Q: The target is Villin-1-like from Sinocyclocheilus grahami.

Target sequence: MPQDVKTDVPKVLNKTTPGLQIWRVENMELVPCPSNTYGQFFEGDSYVILYTSNNYTYDIHYWLGKATSNDEQGAAAIYTTQIDEHLGGAAVQHRETQGHESATFQGYFKQGIM

Starting minibinder: QIFFKNELDRLDYEFRKKYKKFEKEFKKKVKKTKSKKLRKEYYRARLGGAMLFVEFRIVKNYASEDDEELKKEAEKIYEEFLRLYRKFRNQ

Predicted complex (target, then binder):
Amino acid sequence: MPQDVKTDVPKVLNKTTPGLQIWRVENMELVPCPSNTYGQFFEGDSYVILYTSNNYTYDIHYWLGKATSNDEQGAAAIYTTQIDEHLGGAAVQHRETQGHESATFQGYFKQGIM
Amino acid sequence: QIFFKNELDRLDYEFRKKYKKFEKEFKKKVKKTKSKKLRKEYYRARLGGAMLFVEFRIVKNYASEDDEELKKEAEKIYEEFLRLYRKFRNQ
């Protein structure tokens, strides 16, 4: 059955707290990751990551596992645009692919990406 | 009157406007149609459109003011989006 994205972004986004917010795309939903799993990405999934600096600048990364589906990629892209729109269009957007992550993205994770 | 620092900022503004229009039209068409086949086509167009818009923003963010190759790539992405949008509107 054809599906649209299901998550209302303002209900899951905290734009006032510096730090990382990570979501997993699951069945066209944007599902928060537990903080103790940050840096653990499954190759069958897509994730959206928001970094908010202490000066309230924003970087949005969407991370694509090697085995993620086209539907999950598209959902991650839709959620990325919605988060950016909710932030007033001020975010810098980044694509991260499994095994080829940017140095900036890798730097978020003290114990590395798994 | 809107003043842009460079041509990519102007194109980004136009793409954002078009993308917002595209999303509004998508919502109307999906709600209106009773065809499962056509609804599936609309969902594909939405996914593709969003991916092109994000890719444009990524390429623009990496383009320095003197990187003409990335500027041309950004323009090419926008043209691809306009083709997708035209096909979508005709369905």
């Amino acid at each position: 059955m054809p599906q649209d994205v299901k998550t209302d972004v303002p209900k899951v986004l905290n734009k006032t707290t510096p730090g990382l917010q990570i979501w997993r795309v699951e069945n066209m939903e944007l599902v928060p990751c537990p903080s103790n799993t940050y840096g653990q990405f499954f190759e069958g999934d897509s994730y959206v990551i928001l970094y908010t600096s202490n000066n309230y600048t924003y970087d949005i990364h969407y991370w694509l596992g090697k085995a993620t589906s086209n539907d999950e990629q598209g959902a991650a892209a839709i959620y990325t645009t919605q988060i950016d729109e909710h932030l007033g269009g001020a975010a810098v957007q980044h694509r991260e692919t499994q095994g080829h992550e940017s140095a900036t993205f890798q730097g978020y994770f003290k114990q590395g990406i798994m | 009157q809107i003043f842009f620092k460079n041509e990519l900022d102007r194109l980004d503004y136009e793409f954002r406007k078009k993308y917002k229009k595209f999303e509004k039209e998508f919502k109307k068409k999906v709600k209106k149609t009773k065809s499962k086949k056509l609804r599936k086509e609309y969902y594909r167009a939405r996914l593709g459109g969003a991916m092109l818009f994000v890719e444009f923003r990524i390429v623009k963010n990496y383009a320095s003011e003197d990187d003409e190759e990335l500027k041309k790539e950004a323009e090419k992405i926008y043209e691809e989006f306009l083709r997708l949008y035209r096909k979508f509107r005709n369905q």

A: All structures and outcomes here are computed predictions, and none rests on a measurement.

Q: With the starting design as the template, what does R16D+I58M do?

A: Binder Arg16, on helix 1, only grazes target Asp84 and Gly89, while Ile58, on helix 2, rests against target Gln93, His94 and Arg95. The candidate is strongly disfavored by the calculation. No reliable binding arrangement emerges. Flexible methionine may fit that target strand less well than branched isoleucine, or the new aspartate may repel target Asp84.

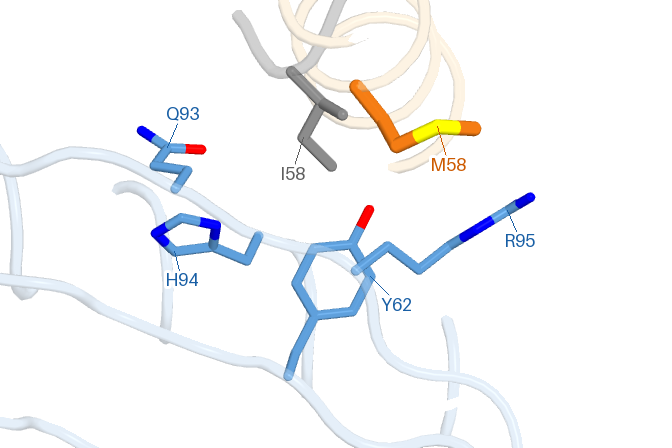
I58M beside target Tyr62, Gln93, His94 and Arg95, with the old side chain gray, the new one orange and target residues blue. Only one of the repeated predictions is pictured each time, with dashes for its possible hydrogen bonds; the discussion ignores those that don't recur across predictions.

Q: What about R39I+R57L+Y62F?

A: Binder Arg57 forms a salt bridge with target Asp84 and leans on Gln93; the binder's Arg39 and Tyr62 have no lasting contacts. This candidate scores far below the template. Its placement is uncertain, and leucine's inability to pair with an acid is a plausible cause.

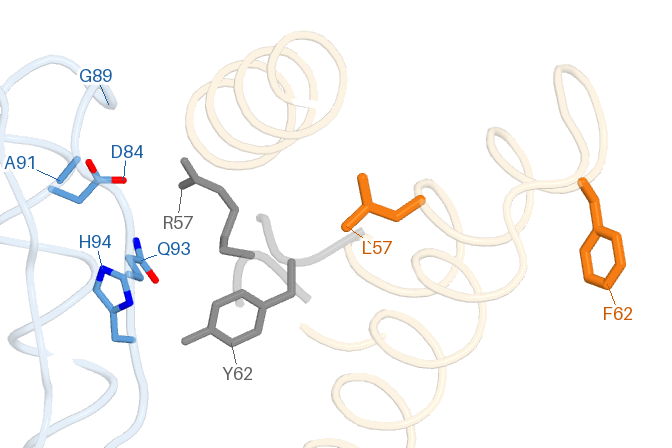
R57L+Y62F laid onto the earlier design's pose, near target Asp84, Gln93 and His94.

Q: How does R16K+E55D fare?

A: Binder Arg16 lies at the fringe of target Asp84 and Gly89, and binder Glu55 pairs with target Arg95. Predicted binding is essentially unchanged, so the template stays. Lys16 makes no steady contact, while Asp55 keeps the salt bridge and adds a hydrogen bond to target Tyr62. Binder Arg57 leaves target Gln93. A shorter acid apparently suffices at position 55.

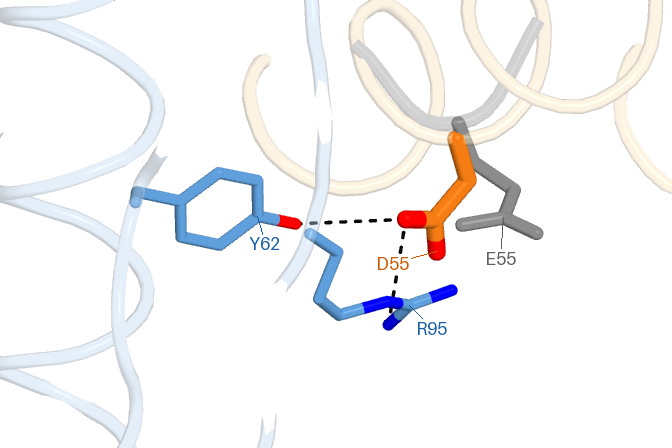
E55D with target Tyr62 and Arg95.

Q: And F26L+M51Q?

A: Binder Phe26, on helix 1, touches target Asp4, and Met51, on helix 2, covers target Gly74. The modelled interface deteriorates. Leu26 loses its contact, Gln51 still meets Gly74, and binder Arg46 comes off target Ile78. New polar links from binder Lys20 to target Glu85 and binder Arg57 to the target's Gly89 backbone do not compensate. A polar amide may be poorly suited to lying against this target helix.

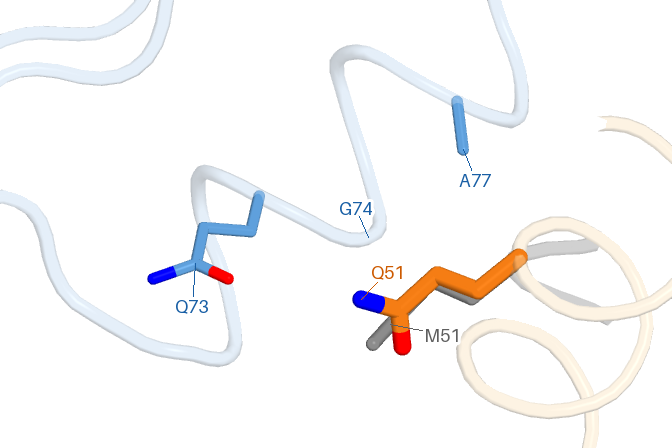
M51Q with target Gln73, Gly74 and Ala77.

Q: What happens with F26L+Y43E+E55Q?

A: Binder Phe26 meets target Asp4, binder Tyr43 lies along target Pro2, Gln3 and Asp4, and binder Glu55 bridges to target Arg95. Predicted binding is sharply reduced, with no dependable placement. Glu43 would put an acid near Asp4 in place of a ring, and Gln55 would give up a charge pair; either could contribute.

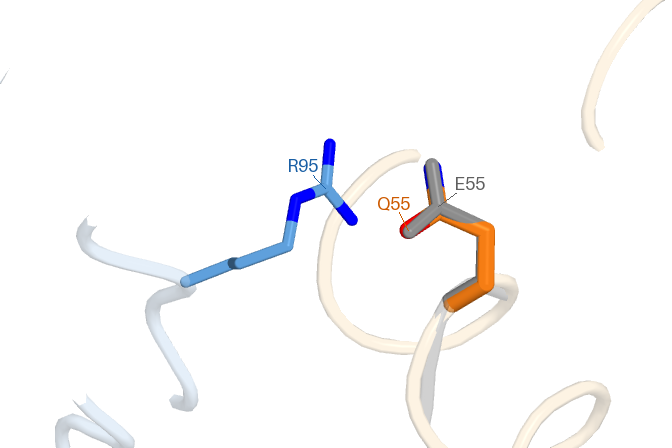
E55Q laid onto the earlier design's pose, beside target Arg95.

Q: How does F53L+R57K+Y62E compare?

A: Binder Phe53 sits on target Thr81, binder Arg57 engages target Asp84 and Gln93, and binder Tyr62 has no regular partner. The candidate comes out behind in the prediction. Leu53 only brushes Thr81, and Lys57 keeps Gln93 but loses the salt bridge. This suggests that arginine's reach and shape matter beyond its charge, though the substitution is not isolated.

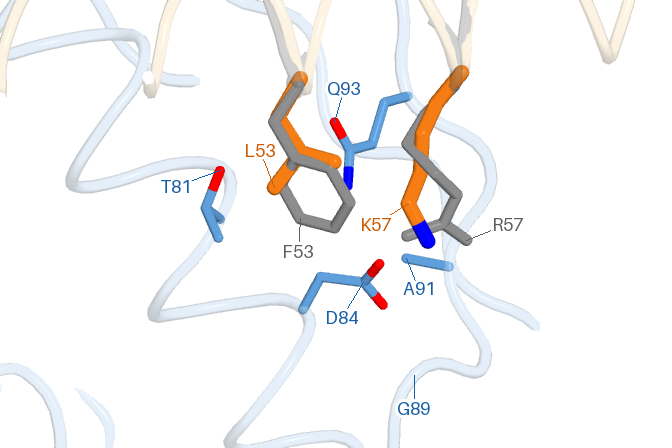
R57K+F53L with target Thr81, Asp84 and Gln93.

Q: What does F26G+R46K do?

A: Both binder residues touch target Asp4; Arg46 also forms a salt bridge with it and lies against target Ile78. The candidate scores about level with the template, which is retained. Lys46 preserves those interactions, while Gly26 makes none. Binder Lys20 gains a salt bridge to target Glu85, and binder Arg57 a hydrogen bond to the target's Gly89 backbone. Lysine seems adequate at 46, and the ring at 26 dispensable here.

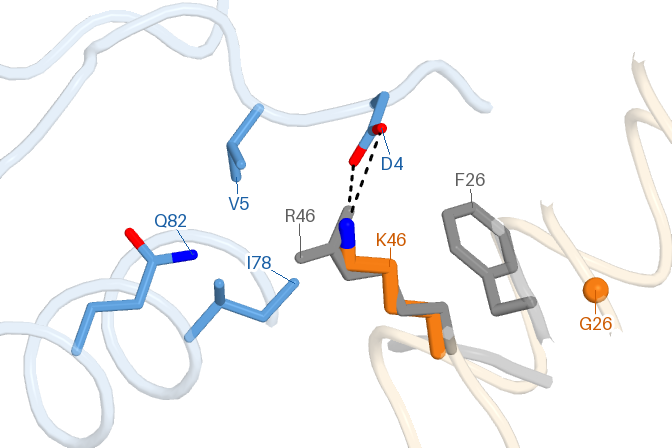
R46K+F26G with target Asp4, Val5, Ile78 and Gln82.

Q: What about K36R+L47P+I58L?

A: Binder Lys36 has no steady contact, Leu47 covers target Asp71 and Gly74, and binder Ile58 spans target Gln93 to Arg95. The calculation heavily disfavors this candidate and cannot place it confidently. Proline lacks the backbone hydrogen that a helix relies on and probably disturbs helix 2, although the altered branching at 58 could also matter.

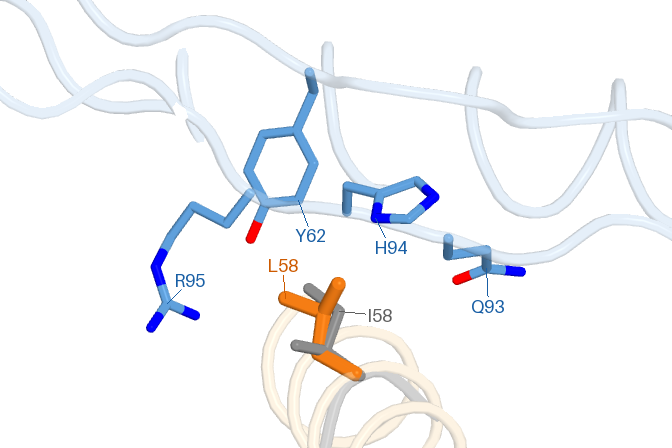
I58L laid onto the earlier design's pose, near target Tyr62, Gln93, His94 and Arg95.

Q: And F53H+I58R?

A: Binder Phe53 contacts target Thr81, and binder Ile58 contacts target Gln93, His94 and Arg95. The pair falls far behind in the prediction, leaving no trustworthy arrangement. Both substitutions make nonpolar contact points polar, and Arg58 would bring positive charge close to target Arg95, which may add repulsion.

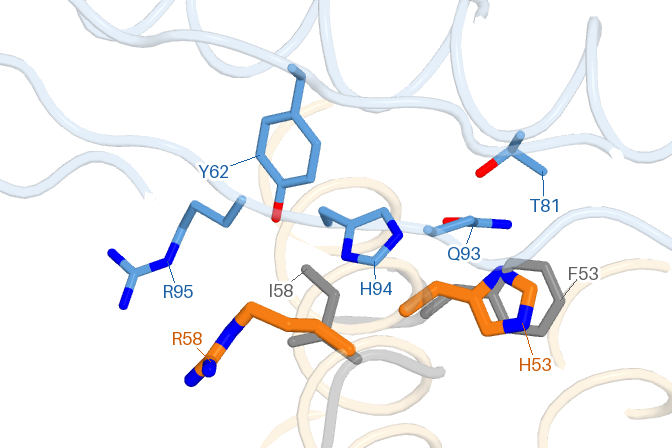
I58R+F53H with target Thr81, Gln93, His94 and Arg95.

Q: What comes of A50V+E55D?

A: Binder Ala50 nestles against target Ala77 and Ile78, while binder Glu55 pairs with target Arg95. The modelled interface deteriorates greatly. Both new residues keep those partners, but binder Leu47 loses target Asp71 and Gly74, and binder Phe26 loses target Asp4. Binder Arg16 and Lys20 gain salt bridges to target Asp84 and Glu85, respectively. Since E55D is tolerated alongside R16K, valine is the likelier cause, its bulk perhaps wedging the helices apart.

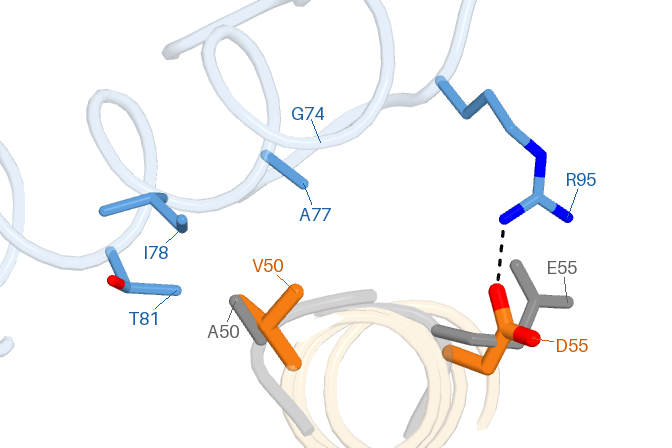
A50V+E55D with target Ala77, Ile78 and Arg95.

Q: How does F26L+V54T+F56Y fare?

A: Binder Val54 fits among target Tyr62, Ala77 and Thr80; binder Phe26 touches target Asp4, and binder Phe56 has no stable contact. The candidate scores far below the template, and its position is unresolved. Threonine resembles valine in shape, but burying its hydroxyl may be costly. The other substitutions could share the blame.

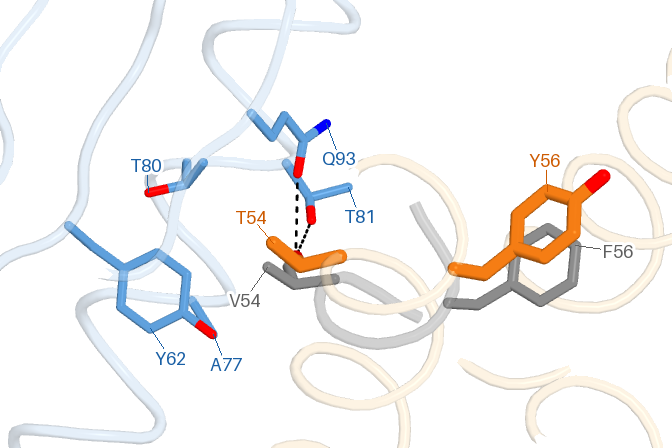
V54T+F56Y with target Tyr62, Ala77 and Thr80.

Q: What about M51L+Y62T?

A: Binder Met51 lies over target Gly74, and binder Tyr62 makes no persistent contact. Predicted binding is greatly reduced. Leu51 merely skims target Tyr62 and Ala77, binder Thr62 remains unengaged, and binder Leu47 picks up target Met28. Branched leucine may follow this surface less closely than slender methionine does.

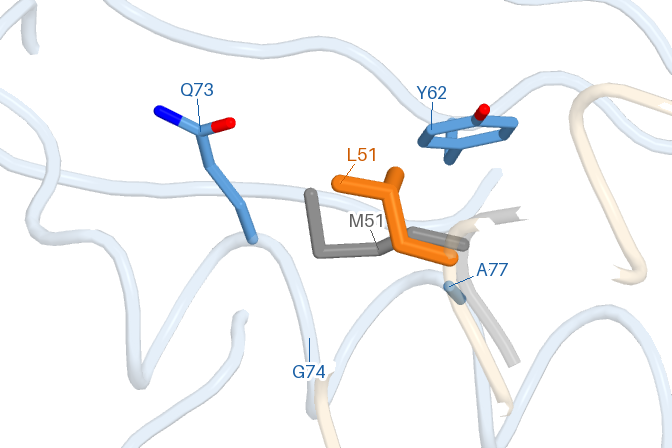
M51L with target Tyr62, Gln73, Gly74 and Ala77.

Q: And K40I+N61E?

A: Toward opposite ends of helix 2, binder Lys40 touches target Pro2 and binder Asn61 touches target Val92. The candidate is strongly disfavored, with no convincing docked model. Those modest contacts do not explain so large an effect.

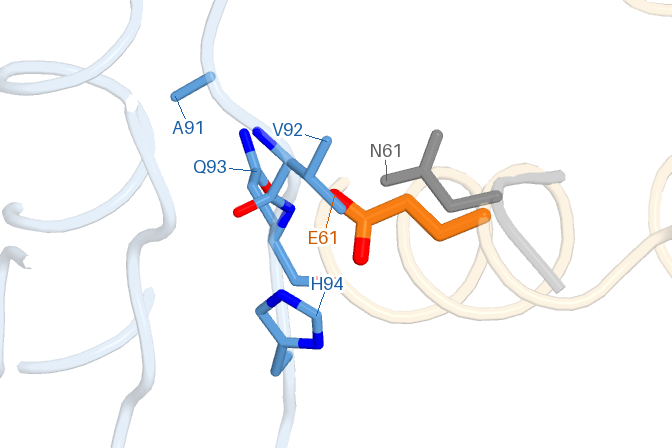
N61E laid onto the earlier design's pose, near target Ala91, Val92, Gln93 and His94.

Q: What happens with K20M+K36G+R57A?

A: Binder Lys20 grazes target Glu85, binder Lys36 lacks a steady partner, and binder Arg57 holds target Asp84 and Gln93. This one comes out far behind in the prediction. No reliable complex forms in the model. Alanine cannot supply the Asp84 salt bridge, which fits the other replacements of Arg57, and glycine may also loosen helix 2.

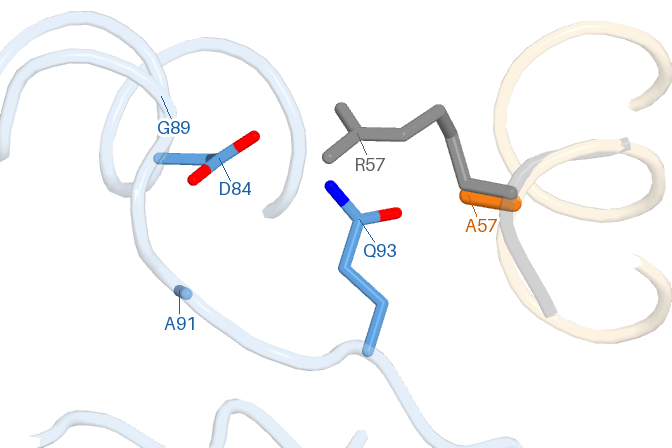
R57A laid onto the earlier design's pose, near target Asp84, Gly89, Ala91 and Gln93.

Q: How does K40E+Y43F+F53L compare?

A: Binder Lys40 meets target Pro2, binder Tyr43 runs along target Pro2 to Asp4, and binder Phe53 rests on target Thr81. The modelled interface improves, and this candidate becomes the template. Glu40 only brushes Pro2, Phe43 contacts target Pro2, Gln3 and Met28, and Leu53 holds Thr81. Binder Lys20 also settles against target Glu85. A ring without a hydroxyl may suit the nonpolar Pro2 and Met28, but no substitution can take sole credit.

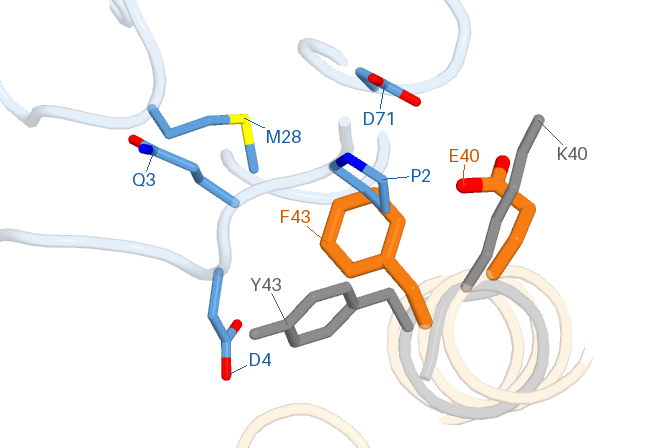
Y43F+K40E with target Pro2, Gln3, Asp4 and Met28.

Q: On that template, what does E40L+A50E do?

A: Binder Glu40 lightly touches target Pro2, and binder Ala50 sits close against target Ala77 and Ile78. Predicted binding drops steeply, and the binder has no well-defined placement. Glutamate probably forces bulk and charge into a tight spot, consistent with the result for valine there.

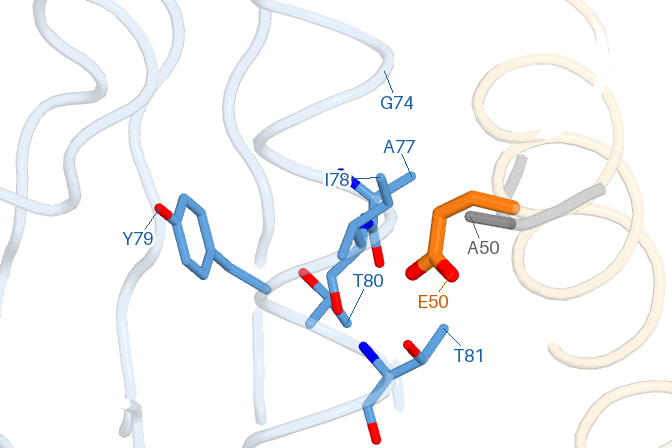
A50E laid onto the earlier design's pose, near target Gly74, Ala77, Ile78 and Thr81.

Q: What about L47F+Y62K?

A: In this template, binder Leu47 contacts only target Gly74, and binder Tyr62 grazes target His94. The candidate scores above the template and replaces it. Phe47 spreads across target Met28, Asp71, Gly74 and Ile78, while binder Lys62 has no steady contact. Binder Phe43, Arg46 and Met51 give up packing against target Met28, Asp4 and Gly74, respectively. The broad ring plausibly fills the space above Gly74, which has no side chain, though Y62K may contribute.

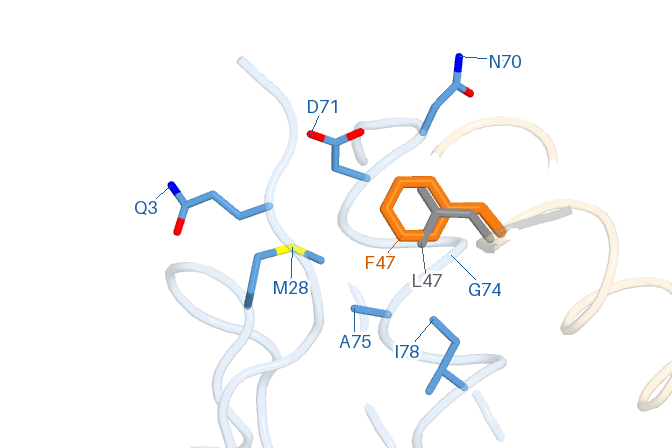
L47F with target Met28, Asp71, Gly74 and Ile78.

Q: And E23Y+F47N?

A: Binder Glu23, on helix 1, just reaches target Gln82, and binder Phe47 covers target Met28, Asp71, Gly74 and Ile78. The calculation disfavors the pair. Tyr23 hydrogen-bonds to target Asp4, and Asn47 to target Asn70 and Asp71 while still touching Gly74. However, position 47 loses Met28 and Ile78, and binder Lys20, Lys36 and Ala50 lose their links to target Glu85, Met1 and Ala77, respectively. The added hydrogen bonds seem not to repay these losses.

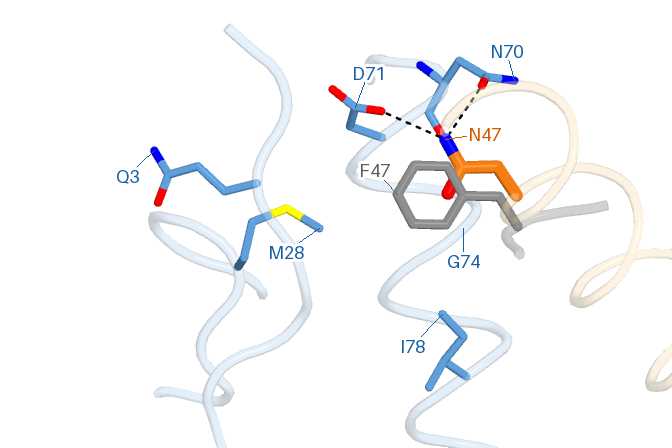
F47N with target Met28, Asn70, Asp71, Gly74 and Ile78.

Q: Which design is best overall?

A: The one carrying K40E+Y43F+L47F+F53L+Y62K. It comes out far ahead of the starting design in the prediction, with a confidently modelled interface.

Its sequence: QIFFKNELDRLDYEFRKKYKKFEKEFKKKVKKTKSKKLREEYFRARFGGAMLLVEFRIVKNKASEDDEELKKEAEKIYEEFLRLYRKFRNQ

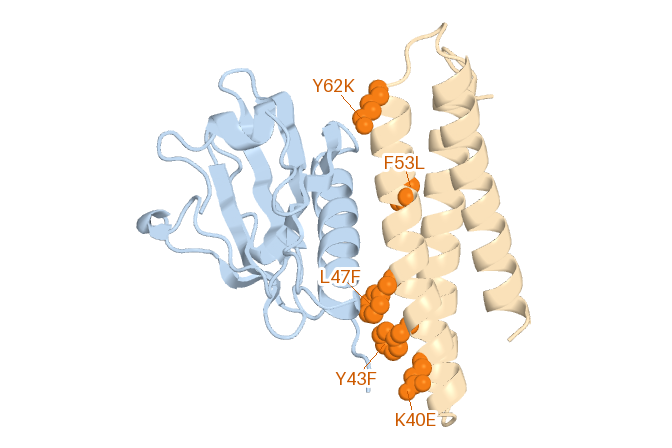
The whole final complex, with the target pale blue, the binder pale orange and side chains that differ from the start as orange spheres.

Q: What does this target want from a binder?

A: The predictions favor an interface carried by helix 2, with a nonpolar center flanked by charge pairs. Binder Phe43 lies along target Pro2 to Asp4, and binder Phe47 covers the patch around target Gly74. Position 50 is best kept as small as alanine. In the preferred design, binder Met51 meets target Gln73 and Ala77, Leu53 meets target Thr81, Val54 sits among target Tyr62, Ala77 and Thr80, and binder Ile58 lies on the target strand from Gln93 to Arg95.

Around that center, the predictions favor arginine or lysine at 46 for target Asp4, either acid at 55 for target Arg95, and arginine at 57 for target Asp84 and the backbone of Gly89 and Ala91. From helix 1, binder Lys20 adds a salt bridge to target Glu85.

Because the substitutions come in groups, individual warnings are inferences. Still, the predictions argue against proline within helix 2, extra bulk at 50, replacing Met51, Arg57 or Ile58, and putting polar side chains in place of the nonpolar ones at 43, 47, 53 or 54.